Side-chain changes in a minibinder against an SRPBCC family protein

The target was an SRPBCC family protein from Bacillales.

Target sequence: MLIKSQTEIQAPIEVVFSYLEDNDKQKEWMTGLEGTEYLTKFDISNPVGVKFKQKLREGNRIQEYEGQVTEYNKNNRISIQMNHPTFLINVSYNLQKISPNSSILYISEELTANTVSGKILSILFRVFMKKGLEKQMKALKQCAEKQL

Starting binder sequence: SEEELQAELKRGAREAVLLAFRVEEAQENDESYDELMAEIEAIPDELQKKFGMLDIIKAAKEELAEIDQ

The two are predicted to dock like this:
Amino acid sequence: MLIKSQTEIQAPIEVVFSYLEDNDKQKEWMTGLEGTEYLTKFDISNPVGVKFKQKLREGNRIQEYEGQVTEYNKNNRISIQMNHPTFLINVSYNLQKISPNSSILYISEELTANTVSGKILSILFRVFMKKGLEKQMKALKQCAEKQL
Amino acid sequence: SEEELQAELKRGAREAVLLAFRVEEAQENDESYDELMAEIEAIPDELQKKFGMLDIIKAAKEELAEIDQ
Repeated sequence: MLIKSQTEIQAPIEVVFSYLEDNDKQKEWMTGLEGTEYLTKFDISNPVGVKFKQKLREGNRIQEYEGQVTEYNKNNRISIQMNHPTFLINVSYNLQKISPNSSILYISEELTANTVSGKILSILFRVFMKKGLEKQMKALKQCAEKQL
Repeated sequence: SEEELQAELKRGAREAVLLAFRVEEAQENDESYDELMAEIEAIPDELQKKFGMLDIIKAAKEELAEIDQ
């Protein structure tokens, strides 16, 4: 199942991208994020392949998710692959500059399942993920625009 | 009560699973499923007030297993 969303953000592309790549800034817009730990050596000039673990509060529980950076182009694109008990989750953030103070953020999330039961559950999960994605995009927009 | 909460979770999860089968069937037949997705979207809103996402998915897995028997 593929989930896509986009929003225009009245902020410079560099500011928006900093909220995508900075672990501390991510806490301001990623619902429930309590922290990120690198599991492999982090190379700021080329983070592709770095593995990490994120702690997210979901309901009454803190869940730990492992992921890996799969694409990186400064001020343009970050992609990650997250491990989930049920699905393989691929997330892509893409930025397009409109003007010095305006950018478009595109987010895509893809759930991959190989079984009939996995396909049925992915349909249900799409509902949760789409609502969560919209909430996170609104929060990111607010944070980035506030920096001006 | 805890018993009433678990019954509500099971009922909602089963309803959502049955609707998801109809969505999958519509996808395979290249038919619209927008109305079915809207019905599914209504179910989690109430469940998420009381239960976490992982609890809801676990209940859905249990209902799916019962349907396949």

Every structure and outcome described here was predicted by computation, not measured.

Trial 1 made M53R in the binder's third helix, where Met53 lay against target Phe125 and Phe128. Predicted affinity was essentially unchanged, and the starting design remained the incumbent. Arginine kept Phe128 and formed a salt bridge with target Glu58, a gain perhaps offset by losing Phe125.

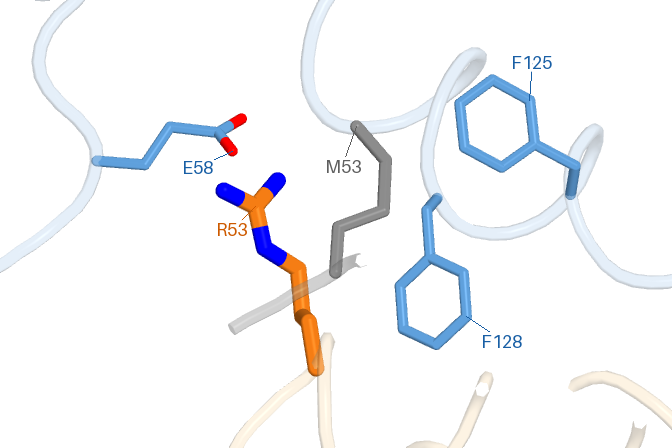
M53R beside target Glu58, Phe125 and Phe128, with the old side chain gray, the new one orange and target residues blue. Each close-up shows one of several predicted models, with close polar atoms joined by dashes; the text follows the consensus of the predictions, so the two can differ.

Trial 2 was A20L+A60I. Binder Ala20, in the first helix, touched target Ile123 and Leu124, while Ala60, in the third, grazed target Leu121 and Leu124. The pair was computed to be strongly unfavorable. No reliable binding arrangement emerged, possibly because one or both sites lacked room for a larger side chain.

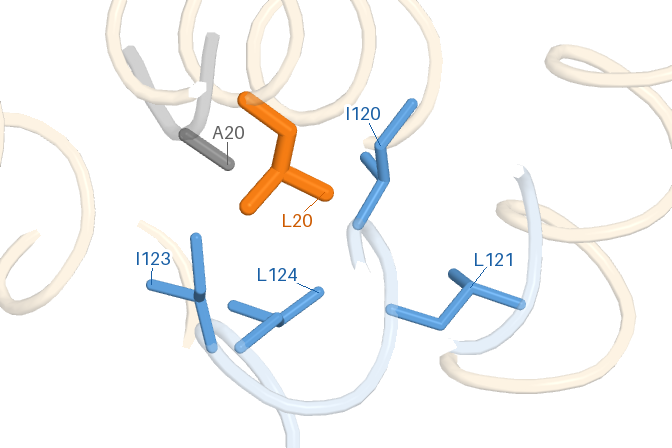
A20L beside target Ile120, Leu121, Ile123 and Leu124.

Trial 3, M37W+D55Q, changed the second helix's Met37, which contacted target Ile123, and the third helix's Asp55, which formed a salt bridge with target Arg61. Predicted affinity decreased sharply, and the binder could not be placed with confidence. Tryptophan's bulk, the lost charge or both may have been responsible.

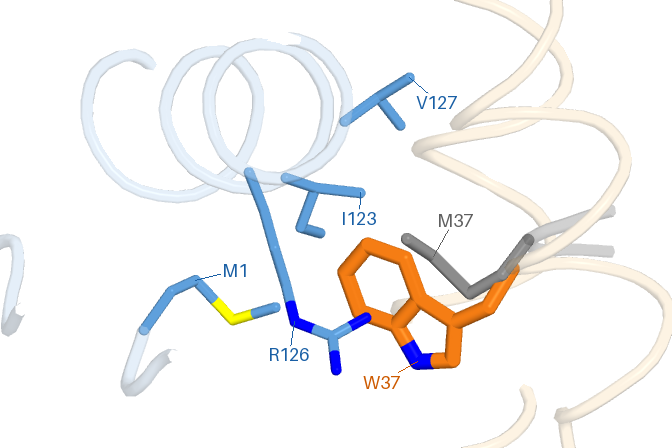
M37W superposed on the incumbent's pose, near target Ile123, Arg126 and Val127.

Trial 4 introduced I40M+P44L in the second helix. Binder Ile40 touched target Leu124 and Val127, whereas Pro44 had no consistent partner. The pair was predicted to stabilize the complex and became the incumbent. Met40 met target Ile123 and Leu124, and Leu44 reached Leu124, Val127 and Phe128. Replacing proline plausibly steadied the helix while burying more hydrophobic surface, although neither mutation was tested alone.

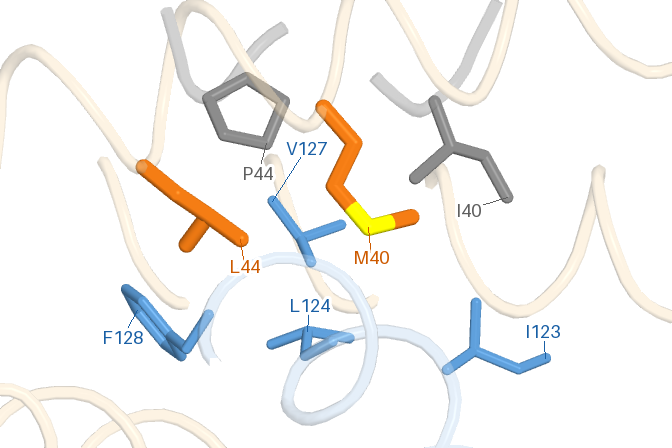
I40M+P44L beside target Ile123, Leu124, Val127 and Phe128.

Trial 5, K58D, reversed the charge of binder Lys58, a third-helix residue without lasting target contact. Predicted affinity increased greatly, and the mutation was carried forward. Asp58 formed a salt bridge with target Arg61, already the partner of binder Asp55. A likely repulsion between positive charges had thus given way to an attraction.

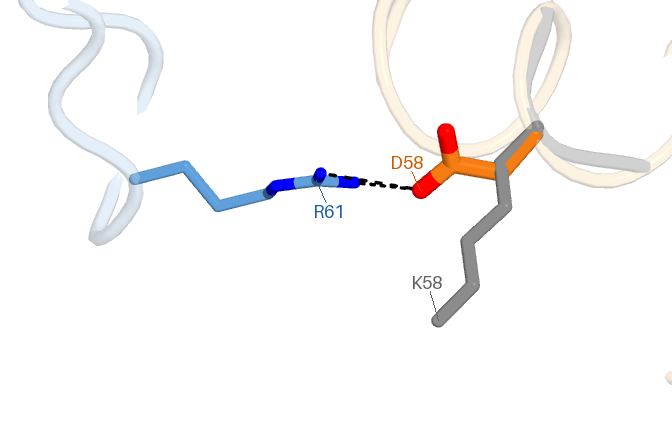
K58D beside target Arg61, with the earlier binder superposed on the variant's pose.

Trial 6 tested D45A in the second helix, where Asp45 formed a salt bridge with target Lys131. The change was computed to be neutral and was not kept. Alanine only brushed the lysine, so this bridge apparently contributed little, as is common for charge pairs exposed to water.

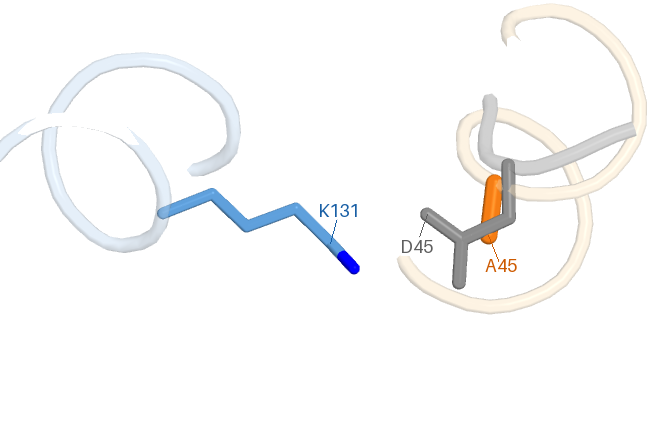
D45A beside target Lys131.

Trial 7 combined M53H+A60F. Binder Met53 now touched target Phe128 and made a backbone hydrogen bond to Glu58, while Ala60 still skimmed target Leu121 and Leu124. The variant was inferior by the score. His53 preserved methionine's contacts, and Phe60 reached target Leu124 and Phe128, so the contacts did not readily explain the decline.

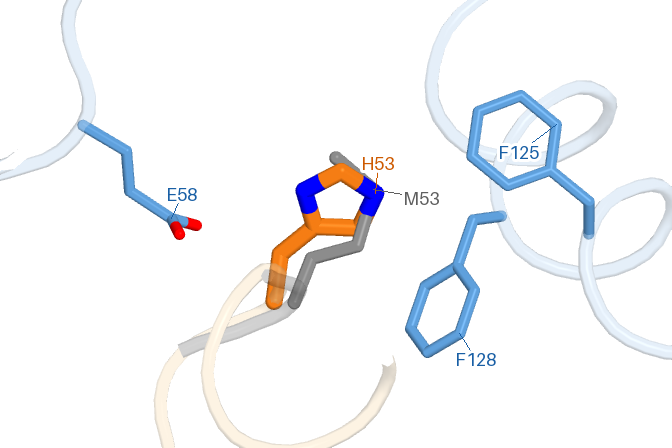
M53H beside target Glu58, Phe125 and Phe128.

Trial 8 was E41I+D55Q. Binder Glu41, in the second helix, rested against target Val127 and Lys131, and Asp55 was paired with target Arg61. The mutations were expected to reduce affinity substantially. Ile41 kept only Val127, and Gln55 had no stable partner. Both variants containing D55Q had now fared badly, suggesting, without isolating it, a need for that negative charge.

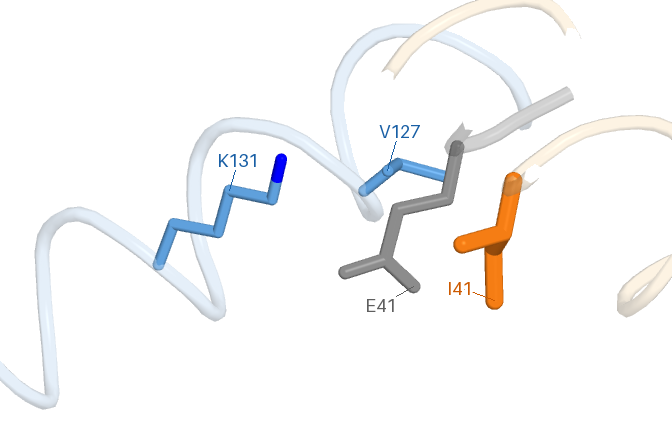
E41I beside target Val127 and Lys131.

Trial 9 placed L54R+L64I in the third helix. Leu54 lay against target Glu58, Arg61 and Gln63, with backbone hydrogen bonds to Glu58 and Arg61, while Leu64 covered target Ser117, Ile120 and Leu121. The pair was predicted to destabilize the complex severely. Ile64 kept its neighbors, but Arg54 retained only Gln63, and binder Asp58 lost its salt bridge. A positive charge beside target Arg61 seemed the likelier cause.

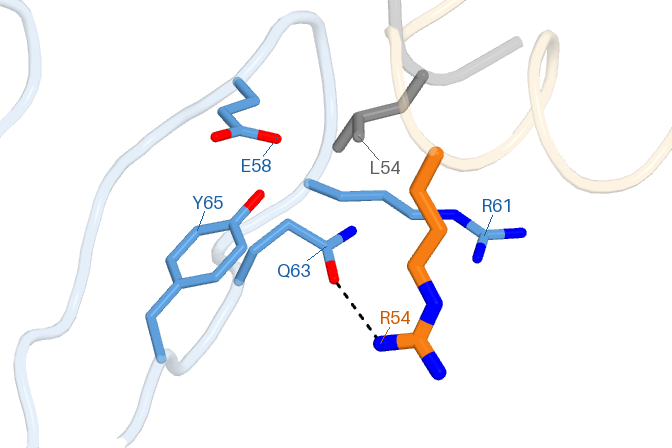
L54R beside target Glu58, Arg61 and Gln63.

Trial 10, M40I+I57M, restored the binder's original Ile40 and altered its third helix. Met40 had touched target Ile123, Leu124 and Val127, and Ile57 had touched Phe125 and Phe128. This variant was superior by the score and became the incumbent. Ile40 contacted only Leu124, but Met57 kept the phenylalanines and added target Leu121 and Leu124. Its longer, flexible chain probably fitted this hydrophobic surface better, though the reversion may also have helped.

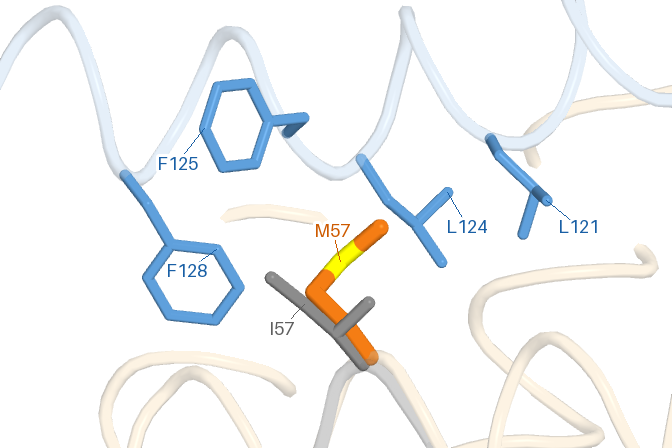
I57M beside target Leu121, Leu124, Phe125 and Phe128.

Trial 11 made E41Q+L64K. Binder Glu41 touched target Val127, and Leu64 sat against target Ser117, Ile120 and Leu121. Predicted affinity decreased steeply. Gln41 still met Val127, but Lys64 held only Ile120, suggesting that a charged side chain was a poor substitute on this largely nonpolar patch.

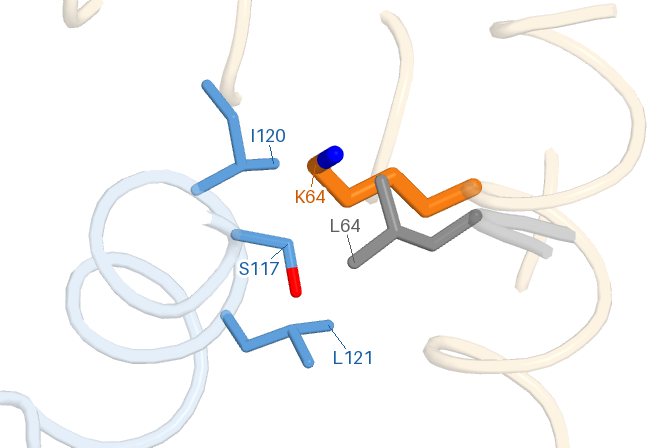
L64K beside target Ser117, Ile120 and Leu121.

Trial 12, D45I+I56M, replaced binder Asp45, the partner of target Lys131, and the third helix's Ile56, which touched target Phe128. The variant was about level by the score, so the incumbent stayed. Met56 kept Phe128 and Ile45 scarcely reached Lys131, again implying that this salt bridge was dispensable.

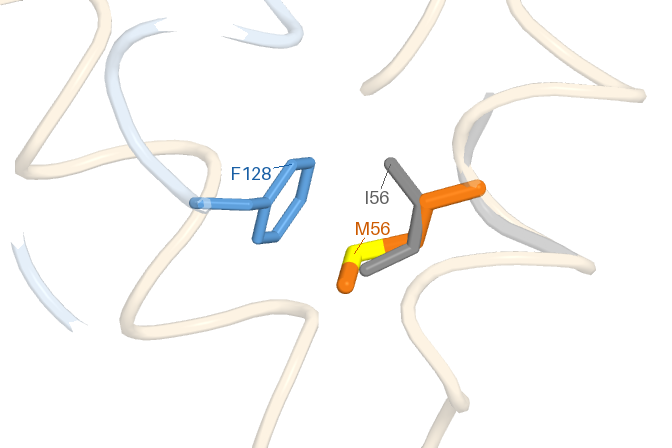
I56M beside target Phe128.

Trial 13 tested F21L in the first helix, where Phe21 leaned on target Ile120. Predicted affinity hardly moved, and the mutation was dropped. Leucine made the same contact, so an aromatic ring appeared unnecessary.

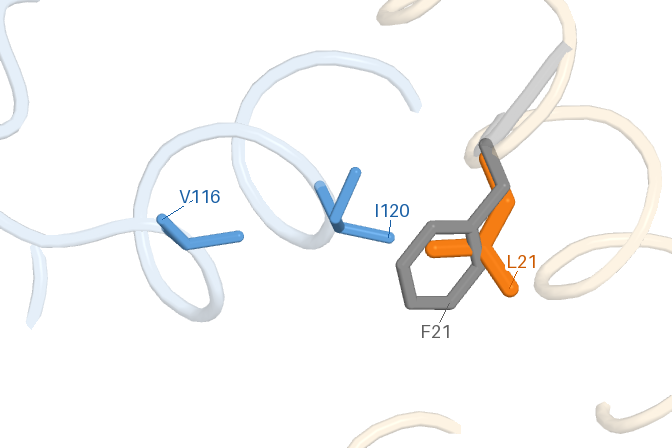
F21L beside target Val116 and Ile120.

Trial 14 was A20E+I40W. Binder Ala20 touched target Ile123, and Ile40 touched target Leu124. The combination was computed to be highly unfavorable. Glu20 hydrogen-bonded to the target backbone at Ser122 and Ile123, and Trp40 met Ile123 and Leu124, but binder Ala16, Glu24 and Glu41 lost contacts. The larger residues may have pushed the surrounding helices out of their fit.

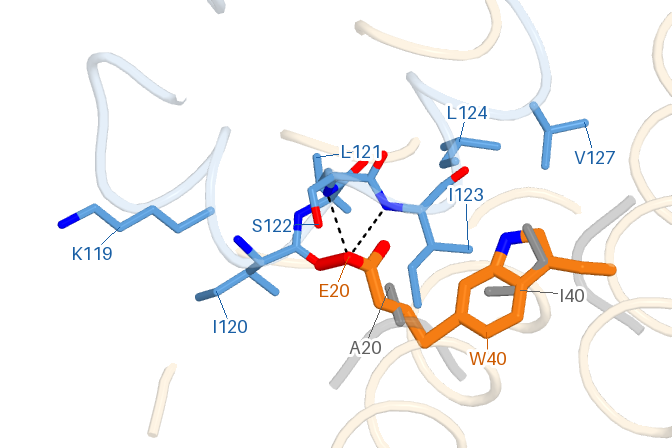
A20E+I40W beside target Leu121, Ser122, Ile123 and Leu124.

Trial 15 introduced Q27E+K61E. The first helix's Gln27 grazed target Met1 and Ile123, and the third helix's Lys61 made only marginal contact with target Leu121. No appreciable change in affinity was predicted, and neither mutation was kept. Glu27 had no regular partner, while Glu61 settled against Leu121. Both sites were probably peripheral.

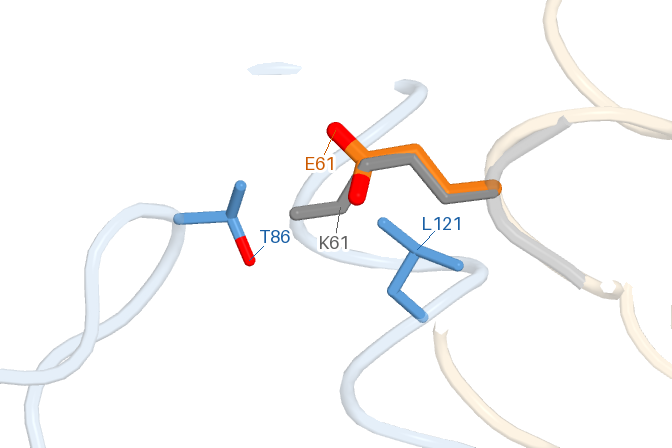
K61E beside target Thr86 and Leu121.

Trial 16 combined L54T+A60S. Binder Leu54 contacted target Glu58, Arg61 and Gln63, and Ala60 lay just within reach of target Leu121 and Leu124. The pair was expected to reduce affinity. Thr54 added a hydrogen bond to Glu58 but lost its packing against Glu58 and Gln63, while Ser60 sat much as alanine had. Reduced packing, or a hydroxyl beside the target leucines, could have outweighed the new bond.

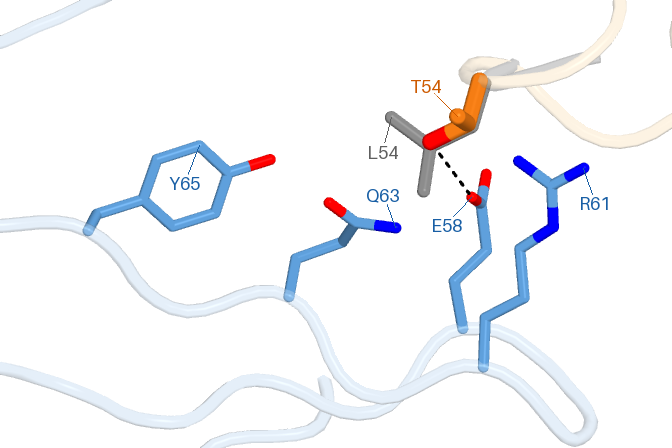
L54T beside target Glu58, Arg61 and Gln63.

Trial 17 made G52I+K61E. Gly52, in a binder loop, lightly touched target Glu58, as Lys61 did target Leu121. The computed effect was negligible, and the incumbent stood. Ile52 met target Glu58 and Arg61, and Glu61 again met Leu121, but these added contacts apparently brought no net benefit.

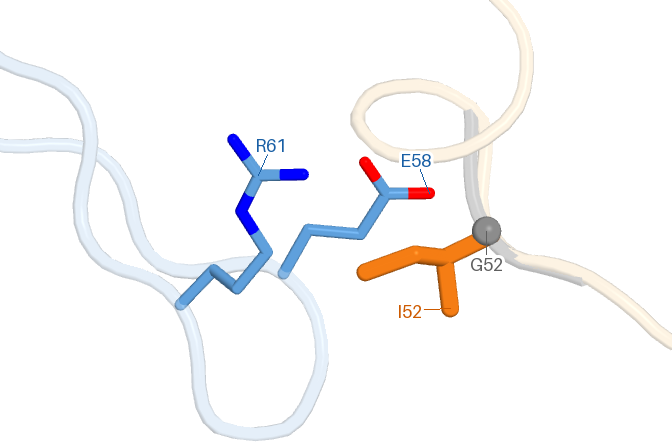
G52I beside target Glu58 and Arg61.

The best design was therefore the trial 10 variant, which differed from the start by P44L+I57M+K58D. It was far superior to the start by the score, and its interface was predicted with confidence.

Final binder sequence: SEEELQAELKRGAREAVLLAFRVEEAQENDESYDELMAEIEAILDELQKKFGMLDIMDAAKEELAEIDQ

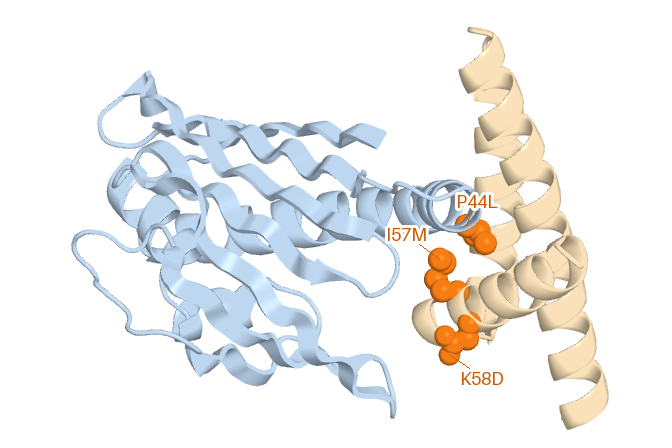
The final complex, with the target pale blue, the binder pale orange and side chains differing from the start as orange spheres.

Overall, the predictions favored hydrophobic coverage of the target's helical surface from Ile120 to Phe128. Binder Leu44 and Met57 each spanned much of that surface, supported by Ile40, with Leu64 at one end. At the target's strands, the predictions favored negative charge facing Arg61, most clearly binder Asp58 and probably Asp55, with Leu54 packed alongside. The salt bridge to target Lys131 appeared optional, and binder positions 21, 27, 52, 53, 56 and 61 each tolerated a replacement without predicted gain.

The predictions disfavored positive charge at binder positions 54, 58 and 64, loss of the acid at 55, tryptophan at 37 or 40, and the larger residues tried in place of Ala20 and Ala60. Apart from position 58, these cautions came from paired mutations, so each remained an inference about which change carried the cost.